The surface this nanobody covers is mostly helical, with a few loop residues, and mixes aromatic and aliphatic side chains with asparagines and glutamines. It belongs to a tRNA-splicing endonuclease subunit Sen15 domain-containing protein from Cantharellales.

Target sequence: MEGHPCVRDPLLELCIAHHVSYKYNDLQTVCARYPKHAQSLFQTYNDMIYVQQWVDVNVVEIAELSRAIVTGRKAADEPMRIVVPCSLSENLSIKWLNDVFQNCSPIPNEIWIGIVGDDSSMVYYKLSKGIVKPPM

Starting nanobody: QVQLQESGGGLVQSGGSLRLSCAASRNLYLFPLMGWYRQAPGNQRELVASIDFYGKTEYVDSVKGRFTISRDIAENTVYLQMNSLNPEDTAVYYCKGTRYKGEGTVDYWGKGTQVTVSS

Modelled complex:
Amino acid sequence: MEGHPCVRDPLLELCIAHHVSYKYNDLQTVCARYPKHAQSLFQTYNDMIYVQQWVDVNVVEIAELSRAIVTGRKAADEPMRIVVPCSLSENLSIKWLNDVFQNCSPIPNEIWIGIVGDDSSMVYYKLSKGIVKPPM
Amino acid sequence: QVQLQESGGGLVQSGGSLRLSCAASRNLYLFPLMGWYRQAPGNQRELVASIDFYGKTEYVDSVKGRFTISRDIAENTVYLQMNSLNPEDTAVYYCKGTRYKGEGTVDYWGKGTQVTVSS
């Protein structure tokens, strides 16, 4: 049985030296924890890496929202962006959007919504704090 | 519209090797899990090997050390390298792909490819 070095959890920044399991560092483990959002999370994460070729891509669980978001940079010298994976069928309310901003630390000036369609299409929208536009 | 197409089956002598391919009609980064199953006449379809998107593999004990599952994300293809074949490996081999849907998953199956190992 292979021994693993420290397993890092982006939310906790912990090194779990004794956790030698097949589920460490696994996006699919986060997807299993939030099954309602698994499709959008899995597709958005992989789209950011394999289609958009972003770097420093991480998954962050936000317990208060019962979902995960994805962070990443378009290139090493670009600012970190927060992307919230959503399915096309979700109702996005002003309250929900405010809750997303308030539960990111530090509170961001802008976020991106990654919308996954039933046909696996991806569309990204930028939303600014304080000025929320309907999705196009 | 997910379609999986297997190839590479055939007749081989005991001790020989074959490489199976499974071409997916959609990008592999849409599938959290891909796998190979087999079914001999009169038996249930059984897992042979699986690979998750990040490369973690699992094998049934009877093929461990002889078979290797792999994939090429750029070619949308999953492979099964089968070495040291014996007649007990004779079966139809099926590719399976699993995607998230709703609060669960949905499985897609290929039509299968025959592998026959003669003694």

All structures are predictions, and effects on binding come from scoring their interfaces, not from measurement. Numbering runs sequentially along each chain, without an antibody scheme. Each round makes substitutions in the parent, the best nanobody so far, and residues are the nanobody's unless assigned to the target.

## Round 1: positions 30 and 99

The pair p.Leu30Phe/p.Arg99Phe is predicted to be deleterious. In CDR1, Leu30 rests against target Gln43 and Ser120, while phenylalanine keeps only Gln43. In CDR3, Arg99 hydrogen-bonds to both, which Phe99 cannot do. The lost bonds may matter, but the two effects are not separated.

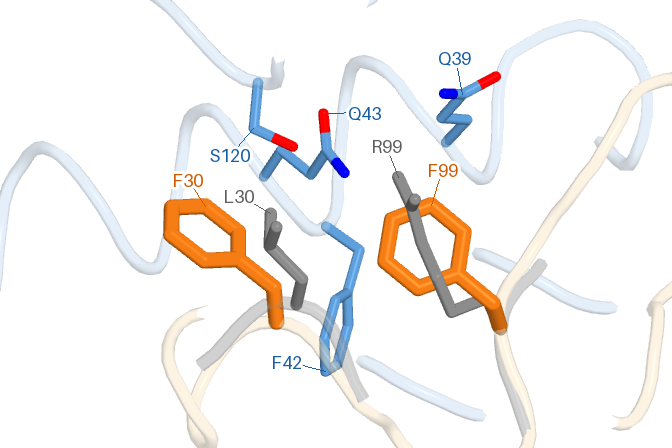
The p.Leu30Phe/p.Arg99Phe sites near target Gln43 and Ser120, with the parent overlaid on the new pose, old side chains gray, new ones orange and target residues blue. These views use one predicted model apiece and draw its polar contacts as dashes; the text follows the consensus of the predictions, so the two can differ.

## Round 2: position 29

On its own, p.Tyr29Met is predicted to destabilize the complex severely. Tyr29 in CDR1 lies against target Asn46, Tyr50 and Val51, and its backbone hydrogen-bonds to that asparagine. With methionine the nanobody cannot be placed reliably, suggesting that a flexible chain is a poor substitute for a broad ring here.

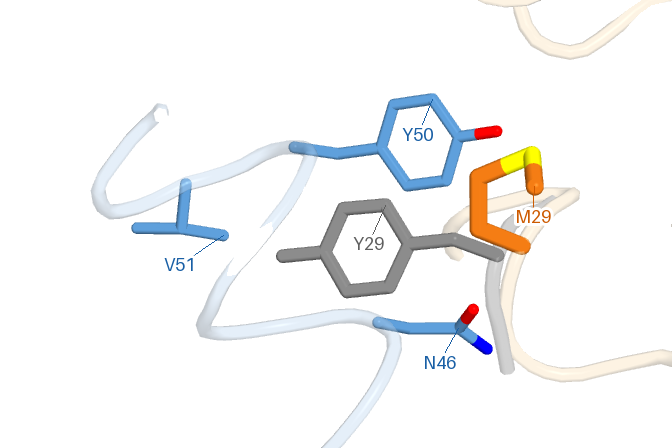
The p.Tyr29Met site beside target Asn46, Tyr50 and Val51.

## Round 3: positions 100 and 103

By the score, p.Tyr100Leu/p.Glu103Asn is far inferior. In the parent's CDR3, Tyr100 nestles among target Cys31, Ala38, Gln39 and Phe42, and Glu103 meets target Lys36. An aromatic ring and a complementary charge disappear together, and the new pose is too uncertain to interpret.

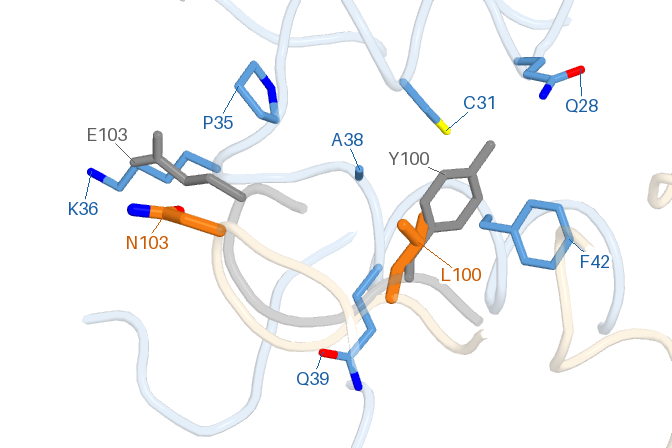
The p.Tyr100Leu/p.Glu103Asn sites with target Cys31, Lys36 and Phe42.

## Round 4: positions 54 and 101

Combining p.Tyr54Asn/p.Lys101Thr is predicted to be harmful. Position 54 in CDR2 trades target Leu27 for contact with target Tyr24 and a hydrogen bond to the target's Asn25 backbone. Phe53 gains a backbone hydrogen bond to target Tyr24, but Glu103 leaves target Lys36. Residue 101 only grazes the target either way. The new bonds apparently fail to offset the lost packing.

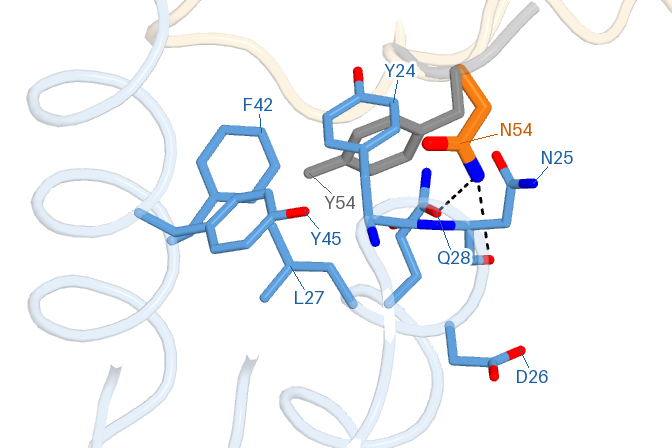
The p.Tyr54Asn site near target Tyr24, Asn25 and Leu27.

## Round 5: positions 29 and 99

The variant p.Tyr29Leu/p.Arg99Thr is inferior by the score. Leu29 retains the backbone bond to target Asn46 but packs only against target Tyr50, and Thr99 loses arginine's bonds to target Gln43 and Ser120. Either smaller side chain could account for the decline.

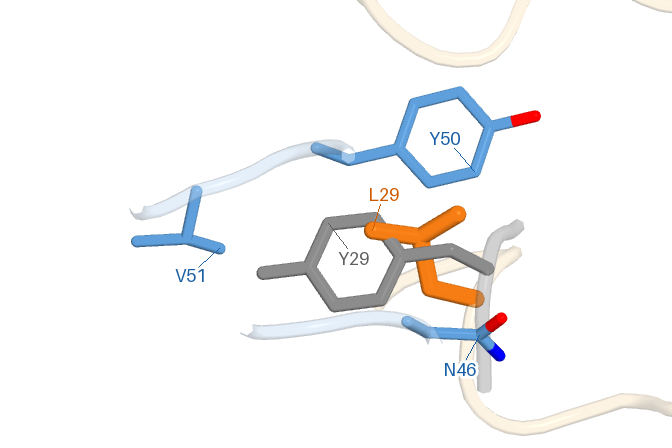
The p.Tyr29Leu site with target Asn46, Tyr50 and Val51.

## Round 6: positions 32 and 100

Together, p.Pro32Phe/p.Tyr100Phe are predicted to destabilize the complex. Pro32 in CDR1 sits against target Gln28 and Phe42, the latter shared with Tyr100. No dependable pose emerges, so added bulk at 32 and the missing hydroxyl at 100 both remain possible causes.

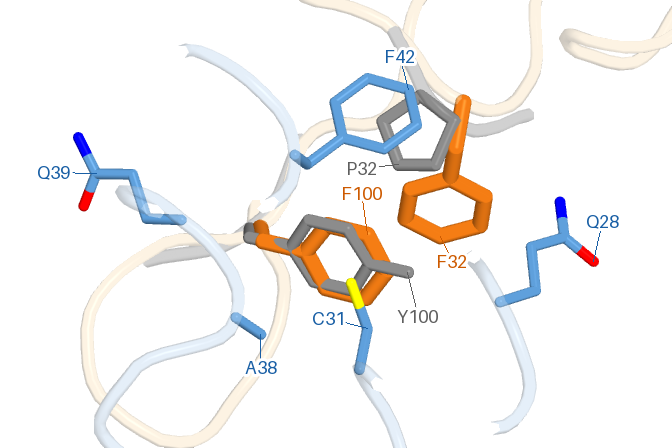
The p.Pro32Phe/p.Tyr100Phe sites around target Gln28, Cys31 and Phe42.

## Round 7: positions 29 and 100

A strongly deleterious effect is predicted for p.Tyr29Arg/p.Tyr100His. Both tyrosines cover uncharged patches, around target Tyr50 and Phe42 respectively. More polar replacements plausibly suit these poorly, though the variant's placement is uncertain.

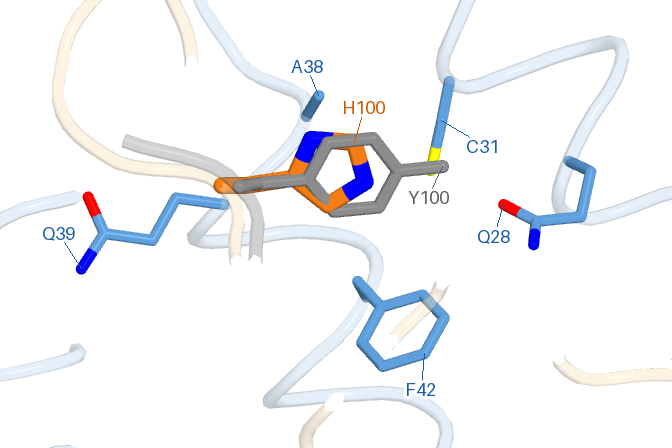
The p.Tyr100His site among target Cys31, Ala38, Gln39 and Phe42.

## Round 8: positions 32 and 54

With p.Pro32Phe/p.Tyr54Phe, the design is markedly inferior by the score. The parent's contacts, Pro32 with target Gln28 and Phe42 and Tyr54 with target Leu27, give way to an unresolved pose. Phe32 recurs from round 6, which casts suspicion on it without isolating it.

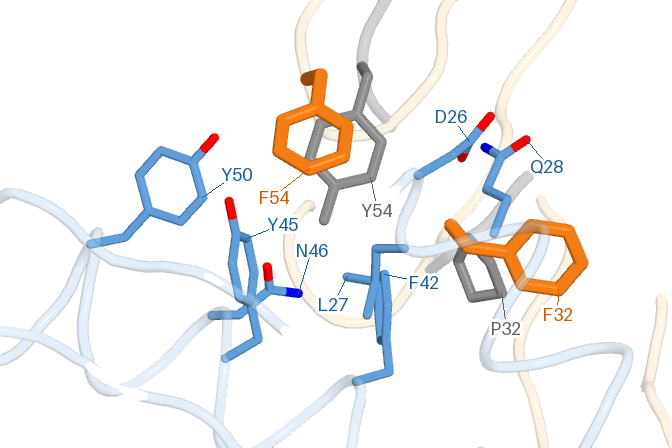
The p.Pro32Phe/p.Tyr54Phe sites near target Leu27, Gln28 and Phe42.

## Round 9: positions 32 and 54

The pairing p.Pro32His/p.Tyr54Lys is predicted to be very harmful. It puts a polar ring where proline meets target Phe42, and a charge where tyrosine meets target Leu27. Either could disturb hydrophobic packing, but there is no trustworthy pose to confirm this.

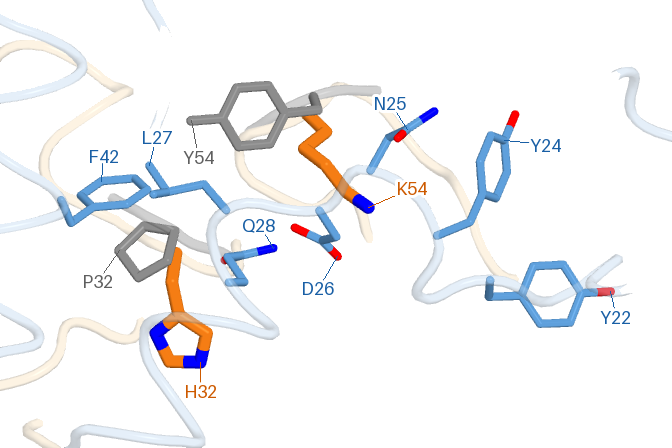
The p.Pro32His/p.Tyr54Lys variant overlaid on the parent's pose, near target Leu27, Gln28 and Phe42.

## Round 10: position 32

Alone, p.Pro32Trp is predicted to be deleterious. Tryptophan keeps target Phe42 but loses target Gln28, and Tyr54 comes away from target Leu27. A large ring here may prop the neighbouring loop off the surface.

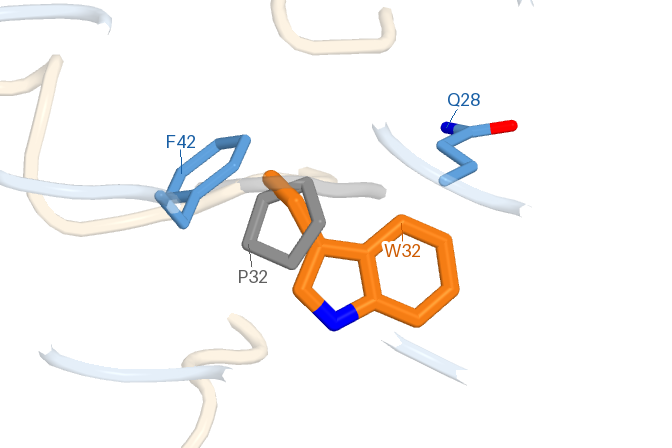
The p.Pro32Trp site beside target Gln28 and Phe42.

## Round 11: positions 33 and 56

The substitutions p.Leu33Gln/p.Lys56Val are predicted to destabilize the complex greatly. Leu33 only brushes target Gln28 and Lys56 has no consistent partner, yet the variant has no reliable pose. The contacts do not explain this result.

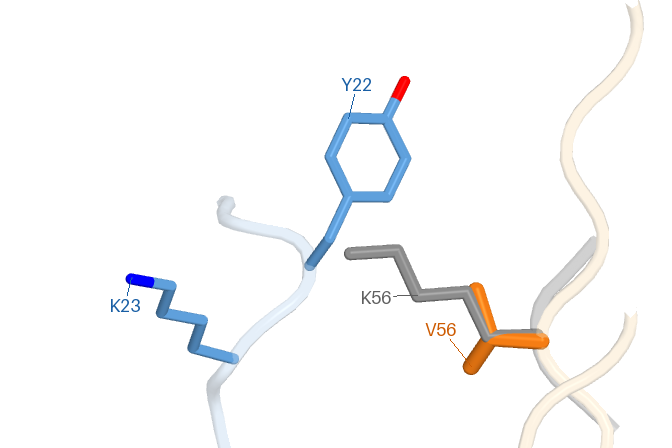
The p.Lys56Val site, overlaid on the parent's pose, with target Tyr22 and Lys23.

## Round 12: positions 53 and 100

Introducing p.Phe53Trp/p.Tyr100Trp gives a far inferior design by the score. Phe53 lies against target Phe42, Asn46 and Tyr50, and Tyr100 touches the same phenylalanine. The pose becomes uncertain although both positions stay aromatic, so ring size or shape probably matters at one or both.

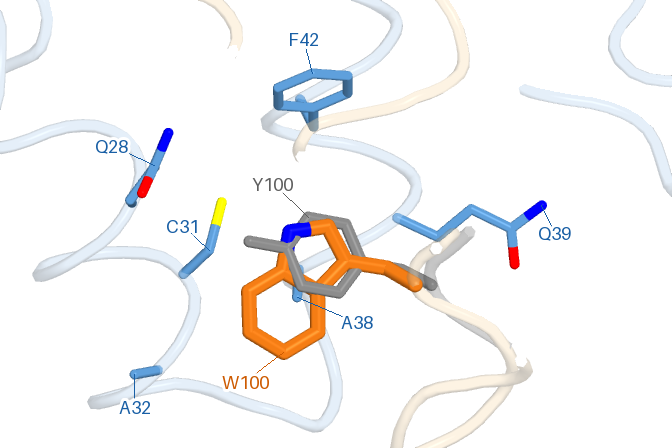
The p.Tyr100Trp site with target Cys31, Ala38 and Phe42.

## Round 13: positions 29 and 54

The pair p.Tyr29Trp/p.Tyr54Asn is predicted to be beneficial, and this variant becomes the parent. Trp29 preserves the backbone bond to target Asn46 and lays a broader ring over target Asn46, Tyr50 and Val51. Asn54 exchanges packing against target Leu27 for a hydrogen bond to target Asp26. Asn54 also appears in the inferior variant of round 4, but its different partners leave the credit unassigned.

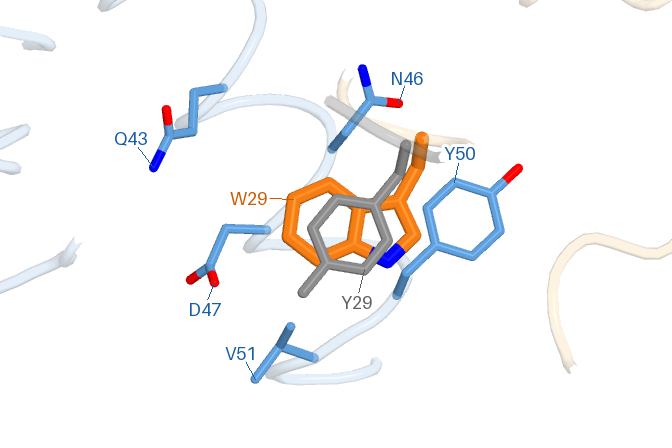
The p.Tyr29Trp site beside target Asn46, Tyr50 and Val51.

## Round 14: positions 100 and 101

In this parent, p.Tyr100Asn/p.Lys101Val is predicted to be highly deleterious. No pose is dependable. Since Lys101 only skims target Gln39, losing the ring that spans target Cys31, Ala38, Gln39 and Phe42 seems the likelier cause.

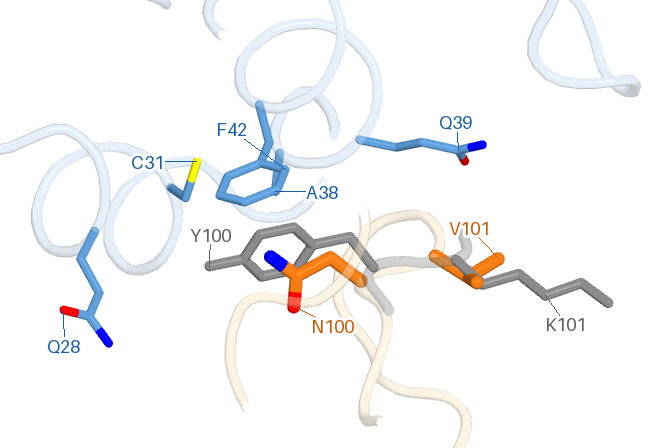
The p.Tyr100Asn/p.Lys101Val variant overlaid on the parent's pose, near target Cys31, Gln39 and Phe42.

## Round 15: position 100

By itself, p.Tyr100Lys is predicted to be severely harmful. This time the pose becomes uncertain through position 100 alone. A flexible, charged chain presumably cannot replace a ring against the largely nonpolar target Cys31, Ala38 and Phe42.

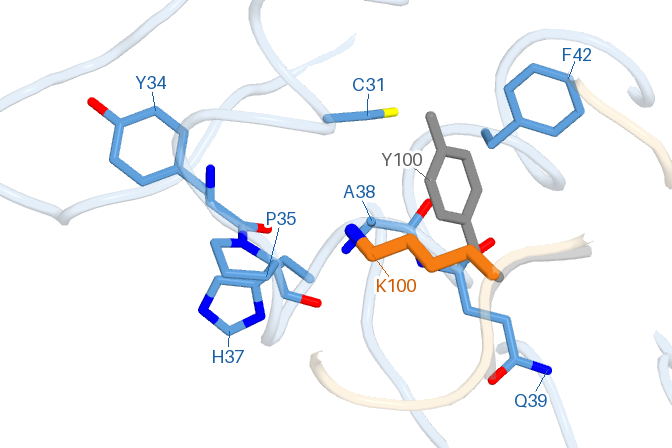
The p.Tyr100Lys variant overlaid on the parent's pose, with target Cys31, Ala38 and Phe42.

## Round 16: positions 29 and 54

By the score, p.Trp29Pro/p.Asn54Phe is greatly inferior. Proline removes the broad ring over target Tyr50 and Val51 and constrains the backbone, while phenylalanine cannot hydrogen-bond to target Asp26. Either might explain why no clear pose is found.

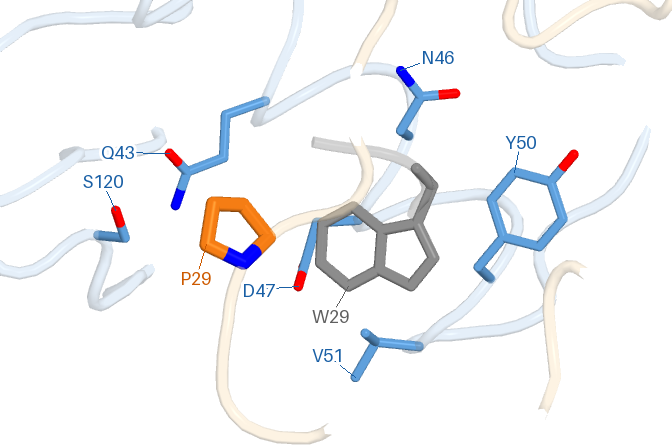
The p.Trp29Pro site, overlaid on the parent's pose, near target Asn46, Tyr50 and Val51.

## Round 17: positions 30 and 32

Together, p.Leu30Asn/p.Pro32Val are predicted to stabilize the complex, and both are carried forward. Position 30 still meets target Gln43, and position 32 target Phe42. Gly102 gains a backbone hydrogen bond to target Gln39, while Trp29 loses its bond to target Asn46. An amide may suit the glutamine, and compact valine may fit where larger rings do not, but neither is tested alone.

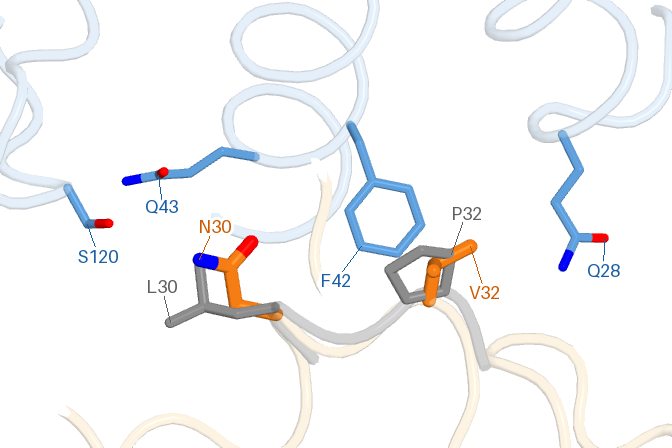
The p.Leu30Asn/p.Pro32Val sites with target Gln28, Phe42 and Gln43.

## Round 18: position 54

The single substitution p.Asn54Arg is predicted to be helpful and is kept. In the current parent, Asn54 only grazes target Gln28, whereas arginine packs against target Asn25. Its reach, and perhaps its charge near target Asp26, appear to outweigh two losses: Trp29's contact with target Asp47 and Gly102's bond to target Gln39.

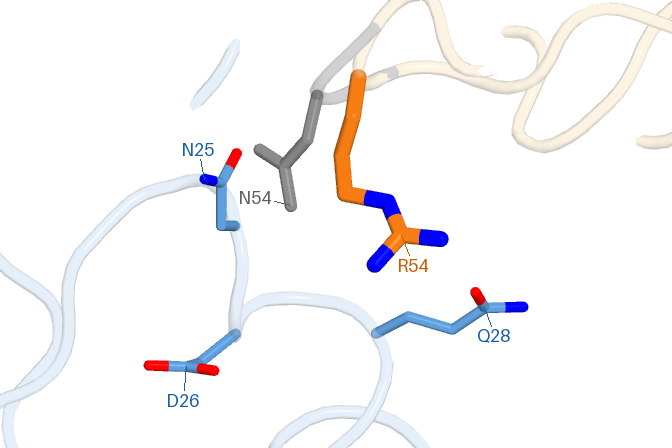
The p.Asn54Arg site near target Asn25, Asp26 and Gln28.

## What the target asks of a binder

The best design carries p.Tyr29Trp/p.Leu30Asn/p.Pro32Val/p.Tyr54Arg. It is far superior to the start by the score, with a confidently predicted interface.

Final nanobody: QVQLQESGGGLVQSGGSLRLSCAASRNLWNFVLMGWYRQAPGNQRELVASIDFRGKTEYVDSVKGRFTISRDIAENTVYLQMNSLNPEDTAVYYCKGTRYKGEGTVDYWGKGTQVTVSS

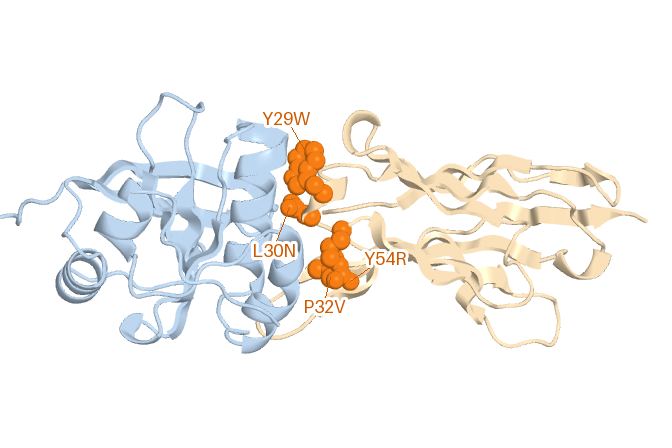
The whole final complex, with the target pale blue, the nanobody pale orange and the side chains changed from the start as orange spheres.

The predictions favor an interface built on aromatic side chains. Trp29 covers target Asn46, Tyr50 and Val51; Tyr100 sits among target Cys31, Ala38, Gln39 and Phe42; and Phe53 now lies against target Tyr24, Leu27, Gln28 and Phe42. Every variant replacing Tyr100 fares worse, although only lysine is tested alone, and Phe53 is varied only in a pair.

Around these rings, the models favor a compact residue such as valine at 32, accompanied by asparagine at 30, and a long arginine at 54. Supporting contacts come from Arg26, bonded to the target's Asp119 backbone, framework Ile73 against target Tyr50, and Glu103 against target Lys36.

The predictions argue against non-aromatic residues at 29 and bulky rings at 32. They also suggest caution at 33 and 56, where a joint substitution is very costly despite little direct contact with the target.